The target is a eukaryotic enolase.

Target sequence: MTIQKVHAREIVDSRGNPTVEVEITTDKGMFRSAVPSGASTGAHEACELRDDDKSRYCGKGCLQAVKNVNTIIAPGLIGKDELKQAELDKMMCDLDGTKNKSKLGANAILGCSMAISKAAAARRGIPLYKYIA

Starting nanobody, numbered sequentially along the chain: QVQLQESGGGLVQAGGSLRLSCAASGSTSGIARTDWDRQAPGKQRELVATIFLNDNIHYADSVKGRFTISRDNAKNTVYLQMNSLKPEDTAVYYCNARYLTSSGRVTQYWGQGTQVTVSS

Co-folded model of the target and the binder:
């Protein structure tokens, strides 16, 4: 009835670009969401958090965003009800404190938000598109 | 409940340095993030620096390379080392903590502020 585990990792998309994947575990299973490349920067003023380490992925790595999920956001999600999407999204935004999500990273927050939605849809027993409609 | 106490402000000449301290007391284990903000007379409060519990650090562009935020976990204290101070840095500096409650809400705590005055 609650989120049991939250884990993020860096993955490589089909164009070779790194992105954040968030995995949430509940009693209904494991729910993964990868942030589409550029999806978190398409919103007005949204800011993906990139490592700017030119030795990795031309500076486009996202290990800092992954670390923010695993060490800052995840403790606030564990034990919470995945059906409470608005409350969980608010918590993540309040931790970040910016309009463009530049401190934790728009990619970190979006990855968690999408994984929560998938877990919630599964708890309700409906397809994701009906849950978010 | 968390209490924050700033110290270390004062009057300093341009080019000088100051170190601000923000000591946290009370139930501090839920603090996920600590900020330094500043407010100059007639201006809006602005974020200066942020340190997260995981040591992720951010600075306002106006202070990058001159200011350093750091944390001493044993003393529950966050510092702001301010070097190469300019008259434009004159402001009241506030400490802010974002506390993650067991219910999953974020509460903010503020210190009383400490005055920094940089004379030319």
């Amino acid at each position: 009835m609650t989120i049991q585990k939250v884990h993020a990792r860096e993955i490589v998309d089909s164009r070779g670009n790194p992105t954040v994947e968030v995995e949430i575990t509940t009693d209904k299973g494991m729910f993964r969401s990868a942030v589409p490349s550029g999806a978190s920067t398409g919103a007005h003023e949204a800011c993906e958090l990139r490592d700017d380490d030119k030795s990795r992925y031309c500076g486009k790595g996202c290990l800092q965003a992954v670390k923010n999920v695993n060490t800052i956001i995840a403790p606030g999600l564990i034990g919470k009800d995945e059906l409470k999407q608005a409350e969980l999204d608010k918590m993540m935004c309040d931790l970040d404190g910016t309009k463009n999500k530049s401190k934790l990273g728009a990619n970190a927050i979006l990855g968690c938000s999408m994984a929560i939605s998938k877990a919630a849809a599964a708890r309700r027993g409906i397809p994701l598109y009906k849950y978010i409609a | 409940q968390v209490q924050l106490q700033e110290s270390g402000g004062g009057l300093v000449q341009a080019g000088g340095s100051l170190r601000l301290s923000c000591a946290a007391s009370g139930s501090t284990s839920g603090i996920a993030r600590t900020d330094w903000d500043r407010q100059a007379p007639g201006k809006q409060r602005e974020l200066v620096a942020t340190i997260f519990l995981n040591d992720n650090i951010h600075y306002a562009d106006s202070v990058k390379g001159r200011f350093t935020i750091s944390r001493d976990n044993a003393k529950n204290t966050v510092y702001l080392q301010m070097n190469s101070l300019k008259p434009e840095d004159t402001a009241v500096y506030y400490c802010n903590a974002r506390y993650l409650t067991s219910s999953g809400r974020v509460t903010q705590y503020w210190g009383q502020g400490t005055q920094v005055t940089v004379s030319s």

All structures and binding effects described here are computed predictions, not measurements.

## Step 1: positions 33, 102 and 106

Q: Binder R33 hydrogen-bonds to the backbone of target L95 and D96, the backbone of S102 bonds to target K80, and V106 rests on target M91, D94 and L95. Would you expect R to G at position 33, S to D at 102 and V to Y at 106 to destabilise the complex?

A: Yes, it is likely destabilised severely, and no reliable pose emerges. Glycine cannot supply arginine's side-chain bonds, and tyrosine may crowd valine's site. The starting design remains the baseline.

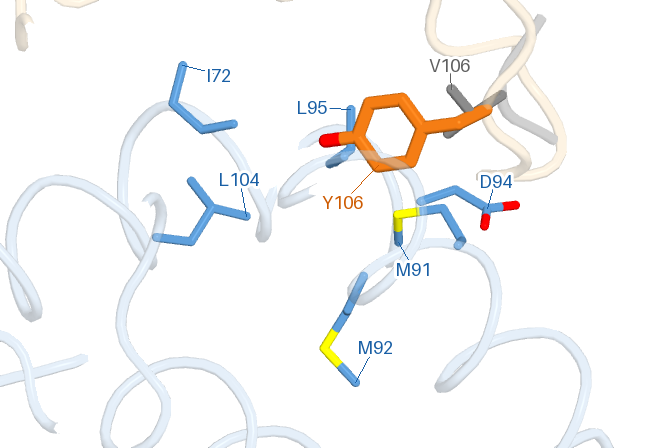
V to Y at position 106, overlaid on the earlier pose near target M91, D94 and L95, with the old side chain gray, the new one orange and target residues blue. Throughout, dashed lines are the polar contacts of just the one model drawn; the text counts only contacts that most of the models share.

## Step 2: positions 54, 56 and 98

Q: Binder N54 hydrogen-bonds to target K67, N68 and T71 and touches I72. Binder N56 bonds to target N68, and R98 to the backbone of target D94. Would N to K at position 54, N to D at 56 and R to L at 98 bind better or worse than the baseline?

A: Far worse, by prediction, with no dependable pose. Lysine may fit asparagine's polar niche poorly, and leucine cannot replace arginine's hydrogen bond. The baseline stays.

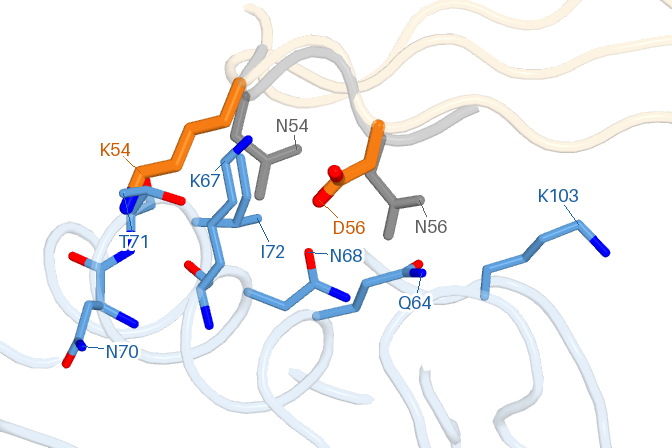
N to K at position 54 and N to D at 56, overlaid on the earlier pose near target K67, N68 and T71.

## Step 3: positions 32, 52 and 56

Q: Binder A32 grazes target I72 and L95, F52 packs against target I72, K103 and L104, and N56 bonds to target N68. Is this a worse binder after A to V at position 32, F to L at 52 and N to Q at 56?

A: Yes, it is predicted to bind much worse. V32 remains peripheral, and Q56 keeps the N68 bond while adding one to the backbone of target Q64. L52 only skims the target, so the lost aromatic packing is the likeliest cause. Nothing is kept.

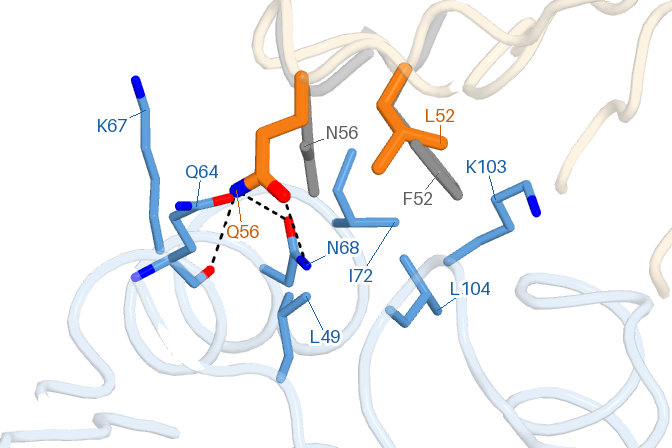
N to Q at position 56 and F to L at 52, near target Q64, N68, I72, K103 and L104.

## Step 4: positions 53, 100 and 102

Q: Binder L53 brushes target I72, L100 lies on target G76 and M91, and the backbone of S102 bonds to target K80. Would you expect L to S at position 53, L to I at 100 and S to K at 102 to destabilise the complex?

A: Yes, it is likely destabilised. S53 makes little contact, I100 trades M91 for target L95, and binder N56 gains a bond to target Q64. K102 loses the K80 bond, perhaps because the two lysines repel. The baseline holds.

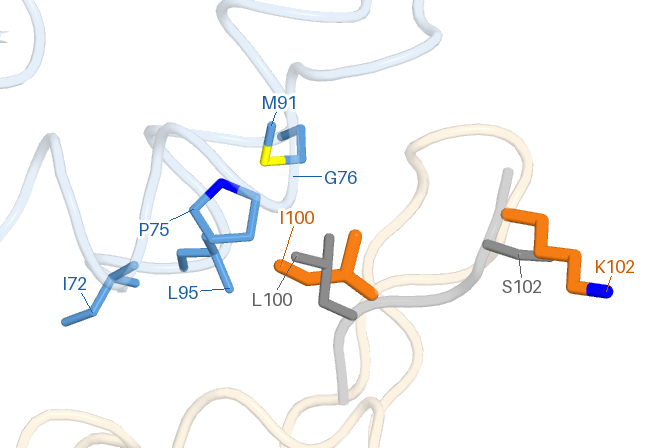
L to I at position 100 and S to K at 102, with target P75, G76, M91 and L95.

## Step 5: positions 56, 104 and 107

Q: Binder N56 bonds to target N68, G104 grazes target G76, K80 and M91, and T107 has no lasting contact. Would N to M at position 56, G to P at 104 and T to K at 107 bind better or worse than the baseline?

A: Better, according to the prediction. M56 packs against target Q64 and N68, P104 settles on target E87 and L88, and K107 stays free. Binder T101 gains a backbone bond to target K80, and L100 shifts from target M91 to P75. Binder N54 and H58 lose their bonds to target K67 and K103, respectively. Added packing, and perhaps a CDR3 loop stiffened by proline, may outweigh those losses. This variant becomes the baseline.

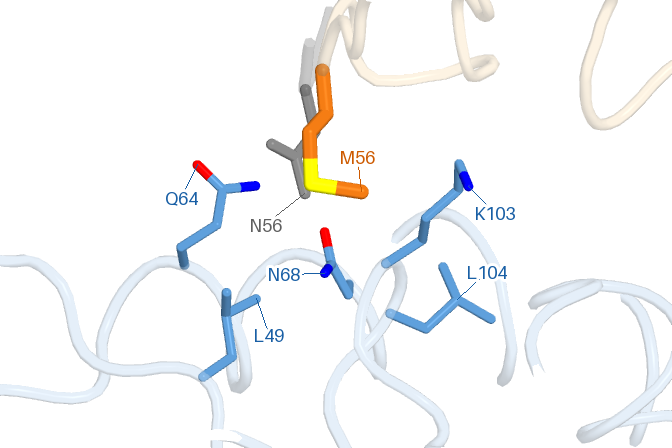
N to M at position 56, beside target Q64 and N68.

## Step 6: positions 56, 101 and 105

Q: Binder M56 rests on target Q64 and N68, the backbone of T101 bonds to target K80, and R105 brushes target M91. Is this a worse binder after M to F at position 56, T to L at 101 and R to H at 105?

A: Yes, predicted binding is much worse. F56 touches target L49 and Q64 but leaves N68, L101 loses the K80 bond, and H105 has no stable contact. Binder L100 moves from target P75 and G76 to M91, suggesting that CDR3 is displaced. The baseline stays.

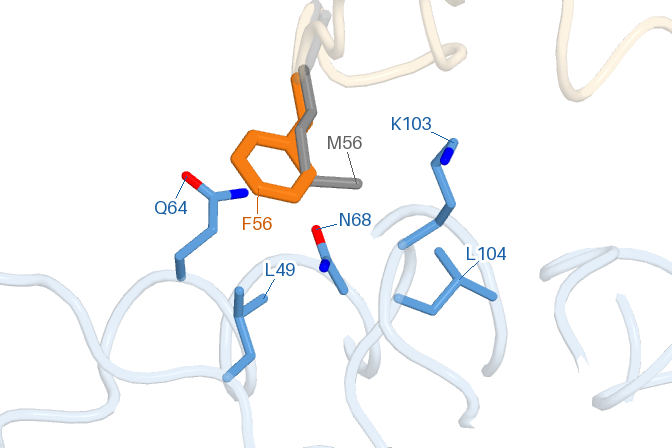
M to F at position 56, near target L49, Q64 and N68.

## Step 7: positions 50, 54 and 101

Q: Binder T50 grazes target K103, N54 bonds to target N68 and T71, and T101 holds target K80 through its backbone. Would you expect T to D at position 50, N to L at 54 and T to E at 101 to destabilise the complex?

A: Yes, likely severely, and the pose becomes uncertain. Leucine resembles asparagine in size but lacks its hydrogen-bonding groups, which could explain the result, as could the new charges. None is kept.

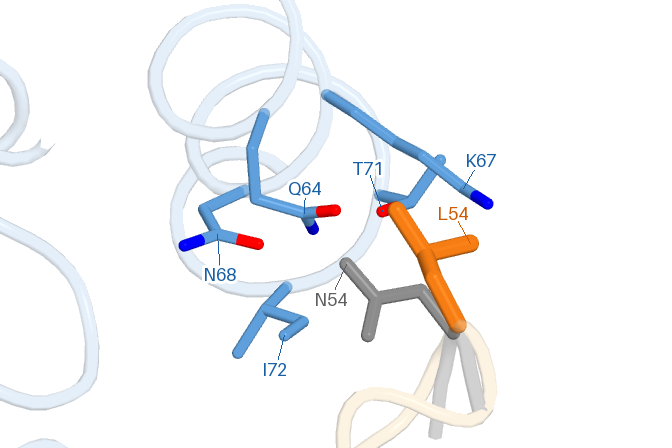
N to L at position 54, overlaid on the earlier pose near target N68, T71 and I72.

## Step 8: positions 52, 103 and 105

Q: Binder F52 packs against target I72, K103 and L104, while S103 and R105 lightly touch target K80 and M91, respectively. Would F to L at position 52, S to D at 103 and R to V at 105 bind better or worse than the baseline?

A: Far worse, as modelled, with no trustworthy pose. As in step 3, leucine may be too small to cover the ring's patch, although neither step tests it alone. The baseline stands.

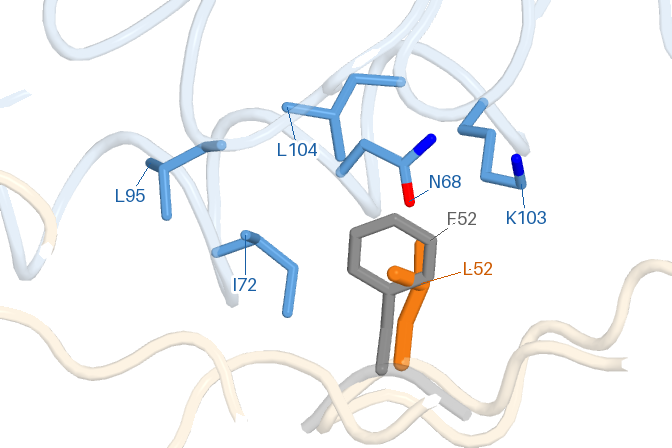
F to L at position 52, near target I72, K103 and L104.

## Step 9: positions 33, 54 and 106

Q: Binder R33 bonds to the backbone of target L95 and D96, close to the like charge of target K103. Binder N54 bonds to target N68 and T71, and V106 sits on target M91, D94 and L95. Is this a worse binder after R to G at position 33, N to G at 54 and V to Q at 106?

A: Yes, it is expected to bind far worse, and no clear pose forms. Any relief from repulsion is probably outweighed by removing hydrogen bonds and placing a polar group on a largely greasy patch. The baseline stays.

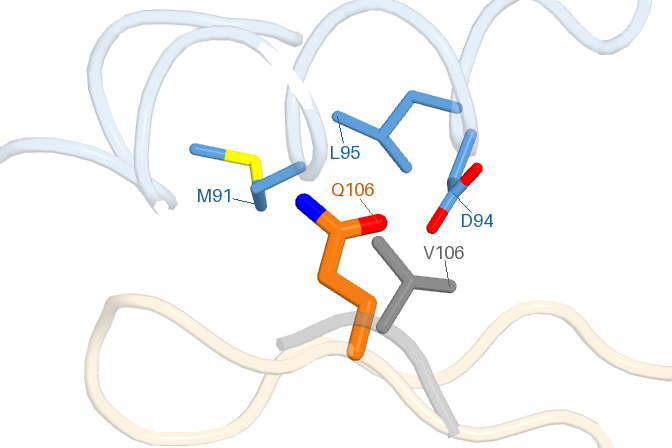
V to Q at position 106, overlaid on the earlier pose near target M91, D94 and L95.

## Step 10: positions 53, 105 and 106

Q: Binder L53 skims target T71, R105 skims target M91, and V106 packs against target M91, D94 and L95. Would you expect L to I at position 53, R to P at 105 and V to A at 106 to destabilise the complex?

A: Yes, it is likely destabilised greatly. I53 and P105 make only glancing contacts, while A106 gains a backbone bond to target D94 but loses valine's packing. Binder T101 releases target K80, and P104 moves from target L88 to K90. Alanine may underfill the site, and consecutive prolines may distort the loop. Nothing carries forward.

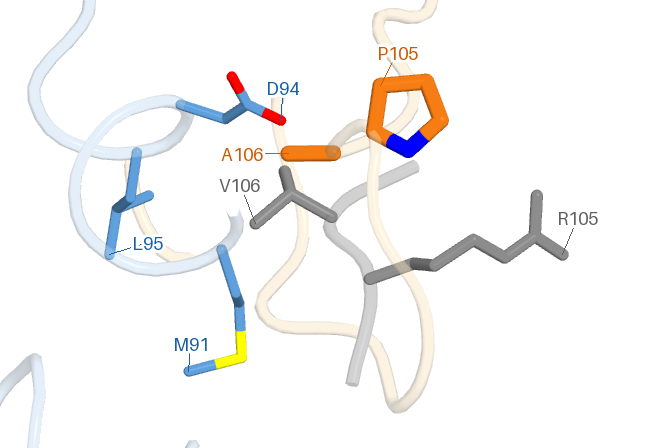
V to A at position 106 and R to P at 105, near target M91, D94 and L95.

## Step 11: positions 53, 54 and 104

Q: Binder L53 grazes target T71, N54 bonds to target N68 and T71, and P104 rests on target E87 and L88. Would L to I at position 53, N to D at 54 and P to G at 104 bind better or worse than the baseline?

A: The prediction is far worse, without a reliable pose. Aspartate keeps asparagine's shape but loses its side-chain hydrogen-bond donor, and glycine gives up proline's packing and rigidity. Either could matter. The baseline holds.

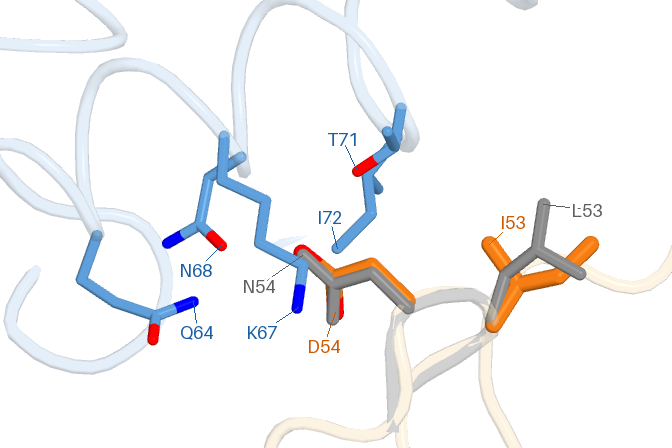
N to D at position 54 and L to I at 53, overlaid on the earlier pose near target N68, T71 and I72.

## Step 12: position 58

Q: Binder H58 packs against target K103, having lost its hydrogen bond there in step 5. Is this a worse binder after H to F at position 58?

A: No, it is predicted to bind better. F58 also packs against K103, although binder N54 loses touch with target K67. This substitution acts alone, so it earns the credit: a nonpolar ring probably suits lysine's hydrocarbon stem better than histidine does. The variant becomes the baseline.

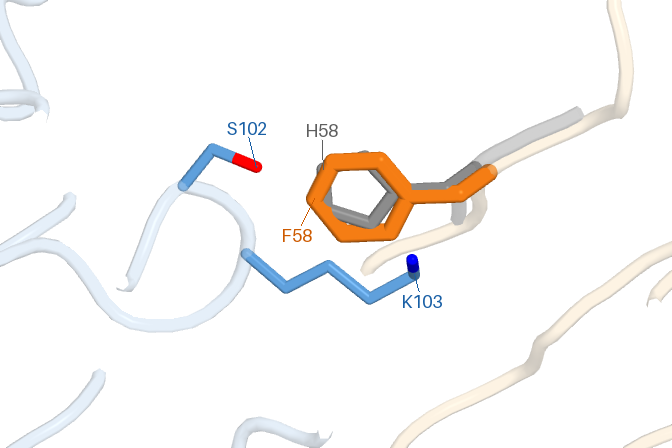
H to F at position 58, beside target S102 and K103.

## Step 13: positions 32, 54 and 105

Q: Binder A32 brushes target L95, N54 bonds to target N68 and T71 and touches I72, and R105 brushes target M91. Would you expect A to T at position 32, N to G at 54 and R to S at 105 to destabilise the complex?

A: Yes, likely by a wide margin, with no convincing pose. Losing N54 is the main suspect, since the other two residues contribute little contact. The baseline stays.

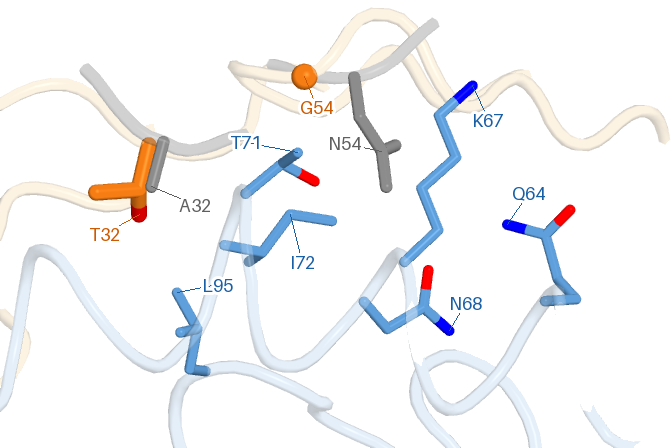
N to G at position 54 and A to T at 32, near target N68, T71, I72 and L95.

## Step 14: positions 50, 53 and 98

Q: Binder T50 and L53 graze target K103 and T71, respectively, and R98 bonds to the backbone of target D94. Would T to I at position 50, L to F at 53 and R to N at 98 bind better or worse than the baseline?

A: Much worse, by prediction, and the pose is unresolved. Asparagine may be too short to reach D94, though the bulkier neighbours of F52 could also interfere. None is kept.

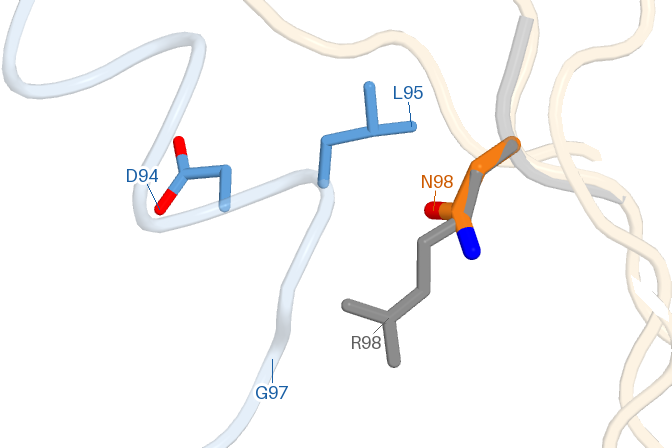
R to N at position 98, overlaid on the earlier pose near target D94, L95 and G97.

## Step 15: positions 53, 99 and 108

Q: Binder L53 skims target T71, while Y99 and Q108 have no lasting target contact. Is this a worse binder after L to S at position 53, Y to A at 99 and Q to E at 108?

A: No, it is predicted to bind better. S53 lightly touches target T71 and I72, and A99 and E108 remain off the interface, so the contacts do not explain the gain. The variant becomes the baseline.

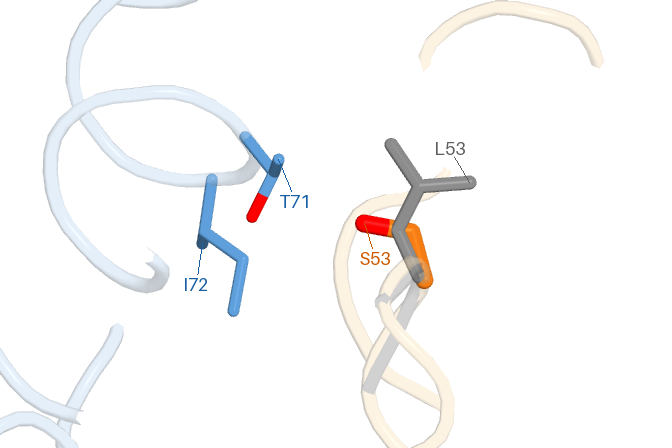
L to S at position 53, beside target T71 and I72.

## Step 16: position 53

Q: Binder S53 lightly touches target T71 and I72. Would you expect S to I at position 53 to destabilise the complex?

A: No, stability likely stays about the same. I53 makes the same faint contacts, suggesting that this edge position tolerates either a small polar or a branched nonpolar side chain. The baseline keeps serine.

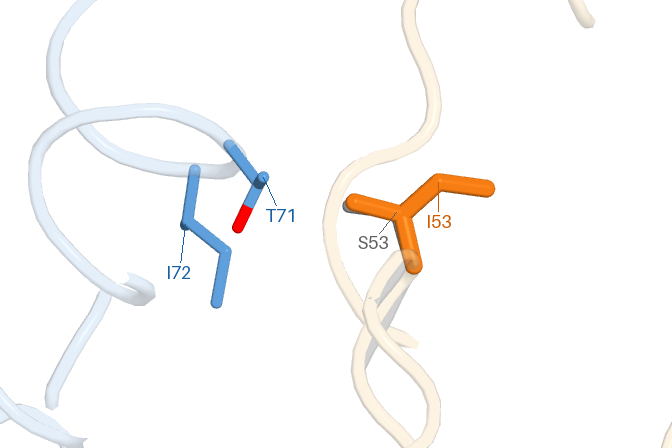
S to I at position 53, beside target T71 and I72.

## What the predictions favour

The best design comes from step 15 and includes the substitutions of steps 5 and 12. Its interface is modelled with confidence, and it is predicted to bind far better than the starting nanobody.

Final sequence: QVQLQESGGGLVQAGGSLRLSCAASGSTSGIARTDWDRQAPGKQRELVATIFSNDMIFYADSVKGRFTISRDNAKNTVYLQMNSLKPEDTAVYYCNARALTSSPRVKEYWGQGTQVTVSS

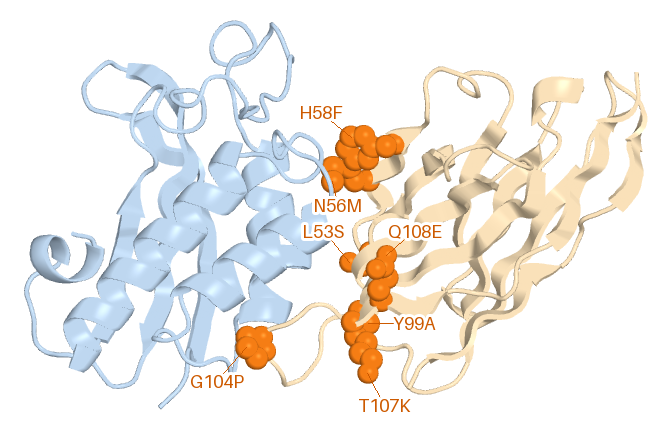
The whole final complex, with the target pale blue, the binder pale orange and side chains that differ from the start as orange spheres.

The predictions favour a few polar anchors surrounded by nonpolar packing. Binder N54 offers a compact, neutral amide to target N68 and T71. Binder R33 and R98 offer long hydrogen-bond donors to the target backbone from D94 to D96, and the backbone of T101 holds target K80.

For packing, they favour aromatic rings at binder position 52, against target I72, K103 and L104, and at 58, against K103. Flexible methionine at 56 suits target Q64 and N68. In CDR3, L100 covers target P75, G76 and L95, P104 meets target E87 and L88, and compact, branched V106 fits target M91, D94 and L95. Binder position 53 appears more forgiving.

Most substitutions come in groups, so individual blame is tentative. Even so, the predictions argue against replacing binder N54, R33 or R98, shrinking F52, making position 106 smaller, bulkier or polar, and disturbing the loop that holds target K80.